Mutating a minibinder against a TetR regulator

The target is a TetR transcriptional regulator from Burkholderiales: MARPRTFDEDVVIARAAEVFGRIGYNACSVDDLVEATALHRGSLYKAFGSKRGLFERVLDQALVGEWYRDPAVLDLLITALRELAPTDLPIAARCRDALQAYGEHAAELLGARLLDHLPTHDSNKE

The starting minibinder is: NFRDAFDELDRMDDATQDRFGRFFRENNDNEDYGYLAEDAEAADRIFFEIFLRFLQWRRQQQQQ

Here is the predicted structure of the unmutated complex.
């Protein structure tokens, strides 16, 4: 058998997305990504260029279809808006395009997702 | 050692890490590596060597 693909990019991107969404972009180290994706450091840089490059692929894969229905995608978009968009024009443009396509209630969408993280909100749903 | 180099890279800003990523792609001749390579030590050594060359290259650019 010819050498098989030794990783599935979609799986790697999904594992990275989980980490970025859970702990944020700046707090996420390359070590965290290596551990979560099972890629060697060189493989990560070769395939994605950098932590930022990997996040860009995460965002690209996430912002498709009815992305607004997926809480994990909302967490990624919130992360991108807070940690990257202020200084990263391509990321800011990507976020802007997705939110404009969603429409006039985008702020409410994101705000509702932020409030869902409150522990007392979850406790009240017993 | 490798850990110190990895920690140094992790502390670099996004722009510098992006420049390293481009440098790594241009200076890594191993086209057929599996991303889950069976020899982690060899992969770490190649990464480390290219990172050291990147630091040297950056230093020369800053001096010119």
């Amino acid at each position: 058998m010819a050498r098989p693909r030794t990783f599935d990019e979609d799986v790697v991107i999904a594992r990275a997305a989980e980490v970025f969404g859970r702990i944020g972009y700046n707090a996420c180290s390359v070590d965290d990504l290596v551990e979560a994706t099972a890629l060697h450091r060189g493989s990560l840089y070769k395939a994605f260029g950098s932590k930022r490059g990997l996040f860009e692929r995460v965002l690209d894969q996430a912002l498709v279809g009815e992305w607004y229905r997926d809480p994990a995608v909302l967490d990624l978009l919130i992360t991108a808006l807070r940690e990257l968009a202020p200084t990263d024009l391509p990321i800011a443009a990507r976020c802007r395009d997705a939110l404009q396509a969603y429409g006039e209630h985008a702020a409410e969408l994101l705000g509702a997702r932020l409030l869902d993280h409150l522990p007392t909100h979850d406790s009240n749903k017993e | 050692n490798f850990r110190d180099a990895f920690d140094e890279l992790d502390r670099m800003d996004d722009a510098t890490q992006d420049r390293f990523g481009r440098f790594f792609r241009e200076n890594n001749d191993n086209e057929d590596y599996g991303y889950l390579a069976e020899d982690a030590e060899a992969a770490d050594r190649i990464f480390f060597e290219i990172f050291l060359r990147f630091l040297q290259w950056r230093r020369q650019q800053q001096q010119q």

Every structure and outcome here reflects a computer model's picture of the interface, and none is measured.

1. What happens when the binder takes F20K in helix 2 and A37Y in a loop? Predicted binding is greatly reduced. Binder F20 originally rests against target Y45, while A37 only grazes target H40, and the variant cannot be placed reliably. Trading an aromatic contact for a charge is the likelier cause, though the mutations are not separated.

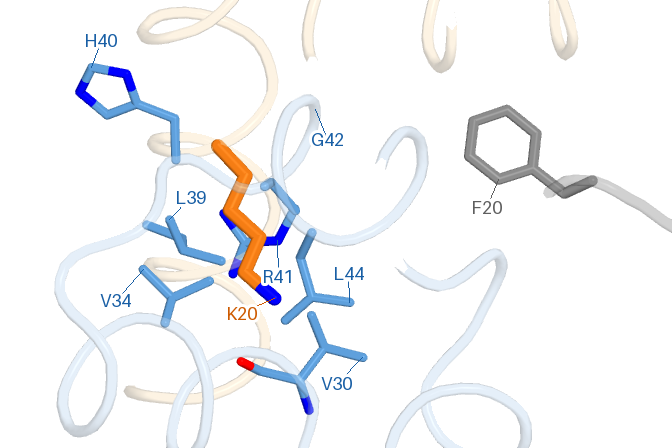
F20K, overlaid on the earlier pose near target V30, R41 and G42, with the old side chain gray, the new one orange and target residues blue. The close-ups each come from a single predicted structure, whose polar contacts are dashed; the text goes by what most predictions agree on, which may be fewer bonds.

2. What about two tyrosines, F6Y in helix 1 and L36Y in the loop? The calculation disfavors them. Binder Y6 still lies against target R41, but position 36 moves from target A38 to P4. Binder D44 gains a hydrogen bond to target H40, which apparently does not offset this shift and binder F24 losing contact with target Y45.

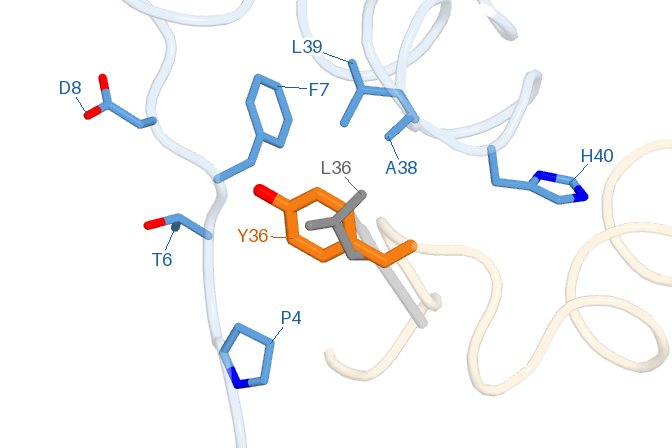
L36Y, with target P4, A38, L39 and H40.

3. How does F20M fare alongside F47Q in helix 3? The pair is predicted to be strongly deleterious. In the running best, binder F47 covers target R41, G42 and Y45, sharing that tyrosine with binder F20. With both rings gone, no dependable pose emerges, suggesting that these flexible side chains are poor substitutes.

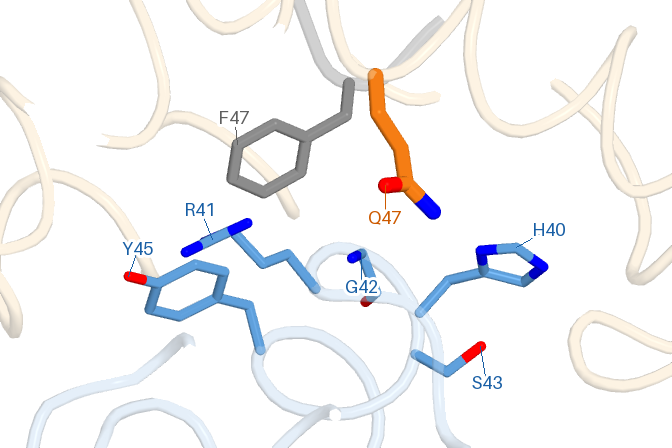
F47Q, with target R41, G42 and Y45.

4. What follows from F6M with F20S? This variant is much less likely to bind, by the model. It removes the rings lying on target R41 and Y45, respectively, and its placement is uncertain. Serine is probably too small and polar to fill the space beside that tyrosine.

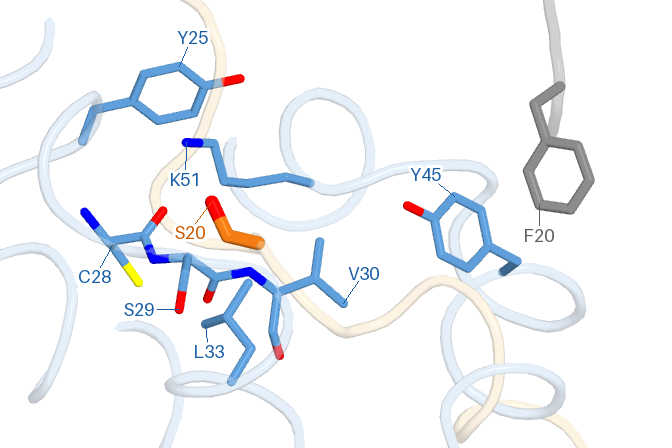
F20S, overlaid on the earlier pose near target Y25, V30 and Y45.

5. Suppose helix 1 takes L9F and helix 3 takes F47E: what then? Predicted binding is reduced. Binder L9 and F47 both touch target Y45 beforehand, and the variant has no trustworthy pose. A new ring at position 9 does not seem to make up for the one removed at 47.

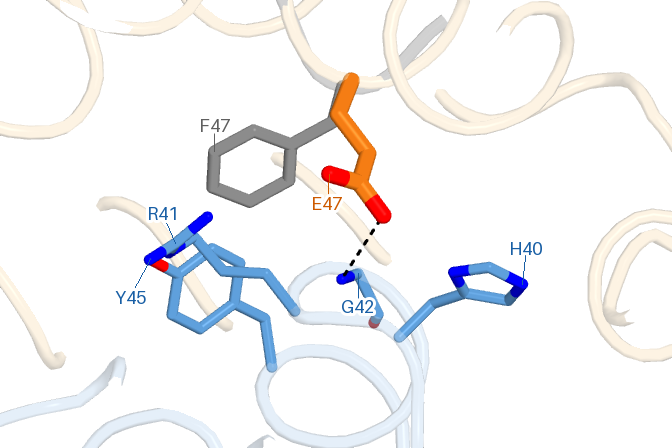
F47E, with target H40, R41, G42 and Y45.

6. How does the model judge L36M with F47K? They are predicted to destabilize the complex severely. Binder L36 had leaned on target A38, and the new contacts cannot be assigned with confidence. Lysine at 47 would replace a flat, nonpolar surface with a positive charge beside target R41, a plausible penalty.

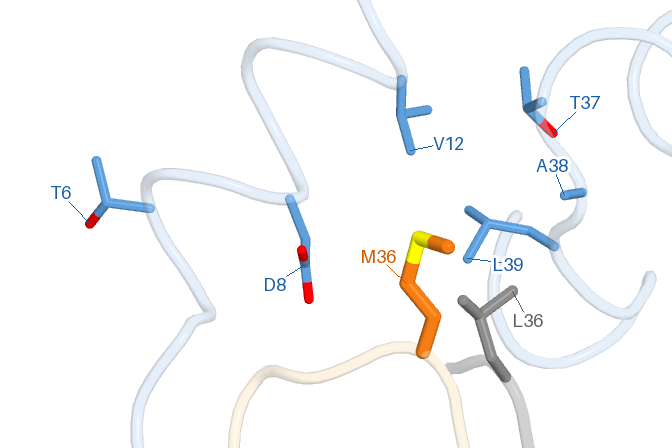
L36M, with target T37, A38 and L39.

7. What do A40V and F47S, both in helix 3, do together? The calculation strongly disfavors them, and no convincing arrangement is found. Binder A40 had only brushed target H40, so suspicion falls mainly on serine, which is unlikely to span target R41, G42 and Y45 as the ring does.

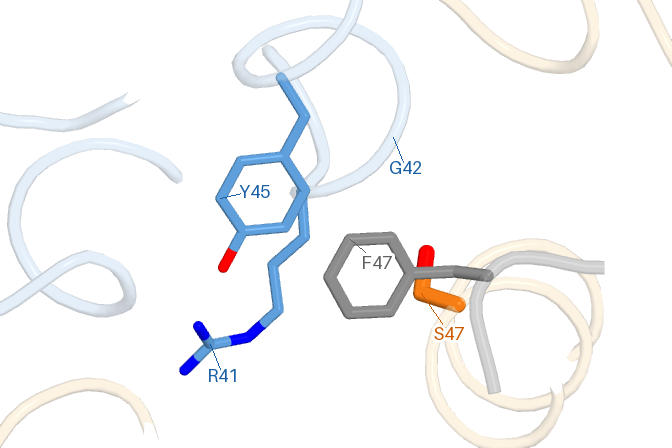
F47S, with target R41, G42 and Y45.

8. And if F47S is paired with F20M? Predicted binding is again greatly reduced. Two binder rings that meet target Y45 disappear, and the model cannot settle on a pose. The result fits a need for aromatic packing here, although neither position is changed alone.

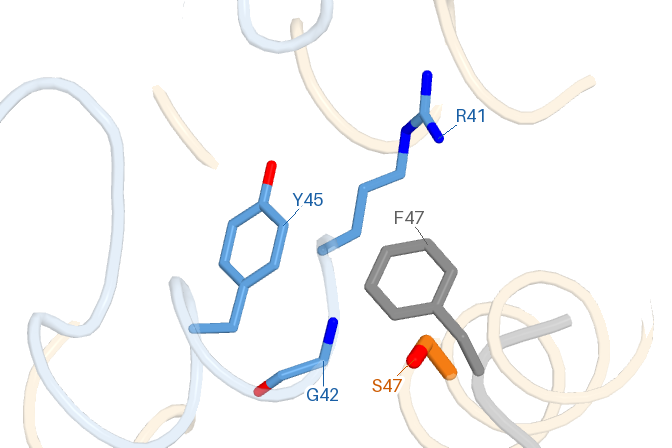
The F47S site beside target R41, G42 and Y45.

9. What comes of the loop mutations E31V and G34E? They are predicted to be about neutral. The original residues scarcely reach target K46 and S43. Now binder V31 makes a backbone hydrogen bond to target K46, and binder E34 and Y33 touch target T6 and G42. However, binder R25 and Y35 lose their packing against target K46 and F7. Gains and losses may cancel, and the starting design remains the running best.

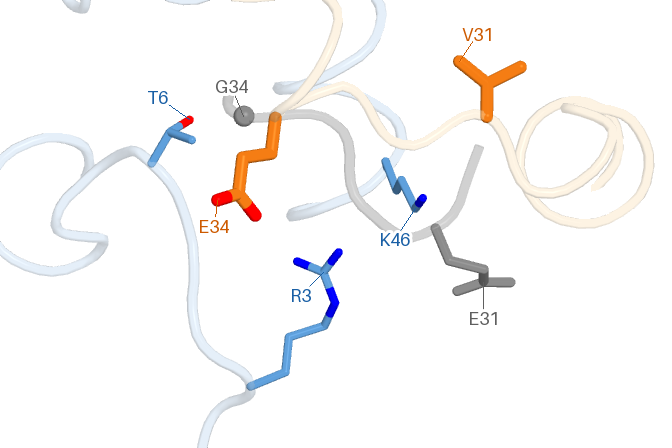
G34E and E31V, with target R3, T6 and K46.

10. Where do D10E in helix 1 and N30H in the loop leave the design? Predicted binding is essentially unchanged, and neither is kept. Binder E10 preserves the hydrogen bond to the backbone of target V30, adds contact with S29, and no longer holds its charge close to target D31. Position 30 gives up a faint contact with target K46. Elsewhere, binder Y35 and L36 gain contacts while F24 slips off target Y45, perhaps an even exchange.

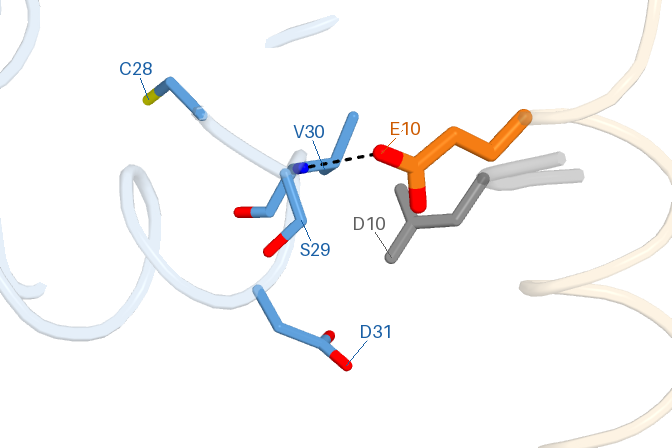
D10E, with target S29, V30 and D31.

11. What about two histidines, D10H and, in helix 2, D18H? The variant is less likely to bind, by the model. Binder H10 touches target S29 and V30 but lacks the hydrogen bond to the V30 backbone, and binder H18 loses the one to target S50. The salt bridge from binder R3 to target D31 also goes. These missing polar links probably explain the decline.

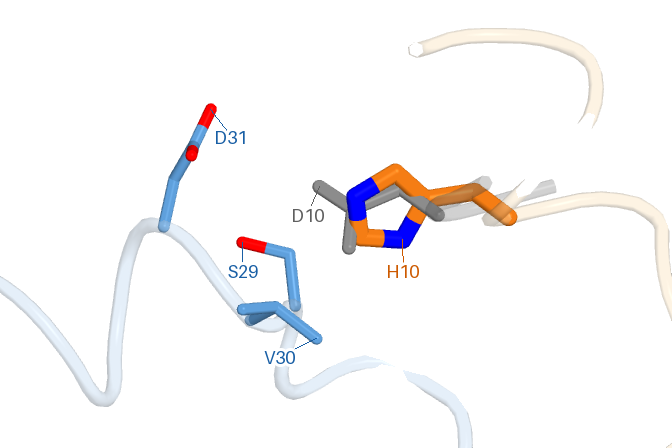
D10H, with target S29, V30 and D31.

12. What if helix 1 takes F6D and D10N? Predicted binding is improved, and this variant becomes the running best. Binder D6 replaces packing against target R41 with a salt bridge, though it sits near the like-charged target D31. Neutral N10 keeps the bond to the target V30 backbone and adds a hydrogen bond to target D31, since an amide can donate where a carboxylate repels. Better charge matching plausibly outweighs the loss of binder R3's salt bridge, but neither mutation can claim the gain alone.

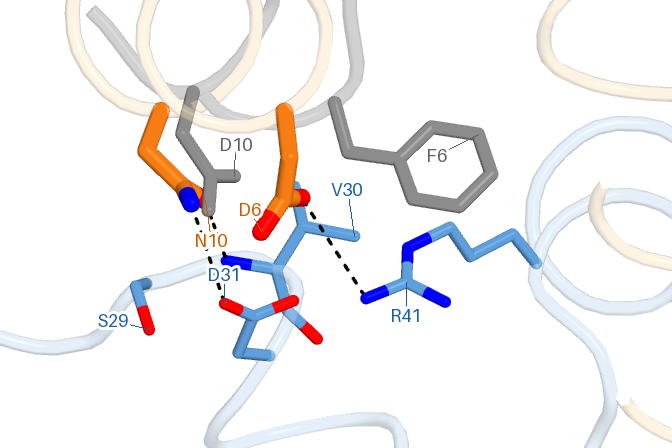
D10N and F6D, with target S29, V30, D31 and R41.

13. On this new background, what do N10E and the loop mutation A37S bring? They are predicted to be strongly deleterious, leaving no reliable pose. Binder A37 had hardly met target H40, whereas N10 had bonded to target V30 and D31. Glutamate was tolerated in variant 10, but here it replaces a hydrogen bond donor and joins binder D6, possibly crowding negative charge around target D31.

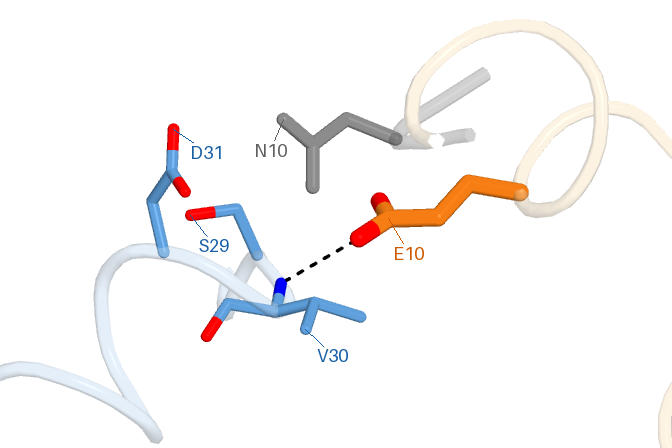
N10E, with target S29, V30 and D31.

14. How do Q17D and D18E, neighbors in helix 2, turn out? The calculation strongly favors them, and both enter the running best. Binder D17 retains glutamine's hydrogen bonds to target Y45 and the K51 backbone. The longer E18 exchanges a hydrogen bond to target S50 for packing there and reaches target R52 in a salt bridge. Binder L9 also regains target Y45, and binder N10 engages target D31 more fully. Acids seem to suit this basic patch, though their separate shares are unknown.

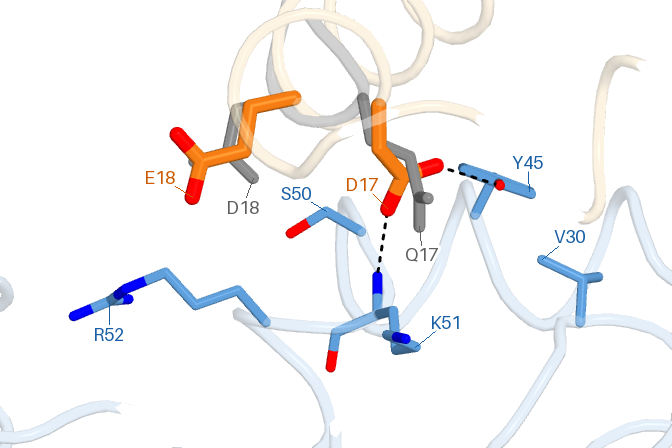
Q17D and D18E, with target Y45, S50, K51 and R52.

15. What results from D39E and A40E, where the loop meets helix 3? They are predicted to destabilize the complex greatly. Both original residues only skim target H40, and the variant cannot be confidently positioned. Such light contacts do not explain so large an effect.

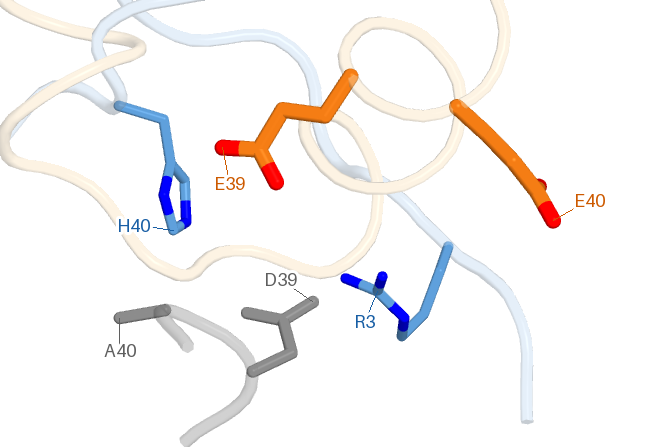
D39E and A40E, overlaid on the earlier pose near target R3 and H40.

16. What is the effect of N10D with D39S? Predicted binding is reduced. Binder D10 holds on to the target V30 backbone but loses asparagine's bonds to target D31, while S39 makes no lasting contact in place of a marginal one with target H40. Binder D32 also loses its hydrogen bond to target S43. This again suggests that an amide suits position 10 better than an acid.

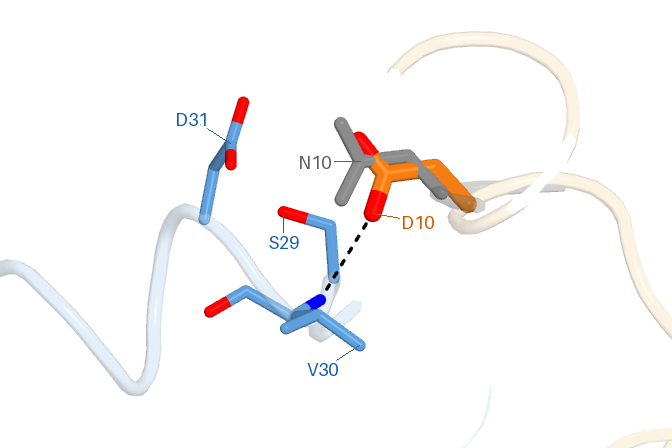
N10D, with target S29, V30 and D31.

The overall best is variant 14, which carries F6D, D10N, Q17D and D18E and has a confidently modelled interface, with predicted binding greatly improved over the start: NFRDADDELNRMDDATDERFGRFFRENNDNEDYGYLAEDAEAADRIFFEIFLRFLQWRRQQQQQ

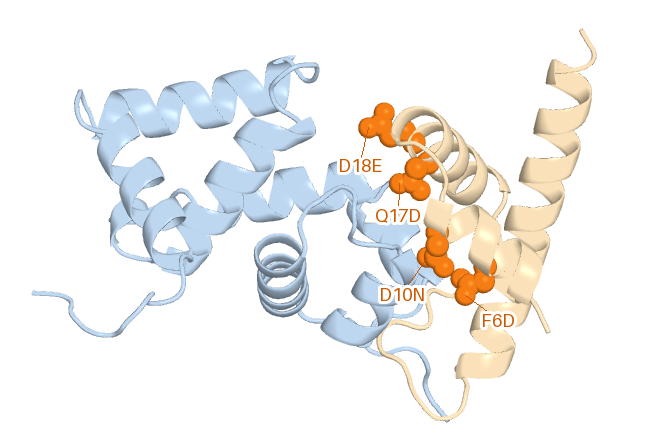
The final complex, with the target pale blue, the binder pale orange and side chains that differ from the start as orange spheres.

What, then, does this target want? The predictions favor an aromatic center, with binder F20, F24 and F47, helped by L9, gathered around target Y45 and the nearby G42. Around it, they favor matched polar groups: an acid at binder position 6 for target R41, a neutral amide at 10 for target D31 and the V30 backbone, and aspartate at 17 with glutamate at 18 for target Y45 and the stretch from S50 to R52. In the modelled loop, binder Y35 and L36 supply nonpolar contact with target A38 and L39.

The predictions argue against replacing binder F20 or F47 with small, flexible or charged residues, exchanging N10 for an acid, or placing glutamates at both 39 and 40. Because the mutations all come in pairs, each preference at a single position remains an inference.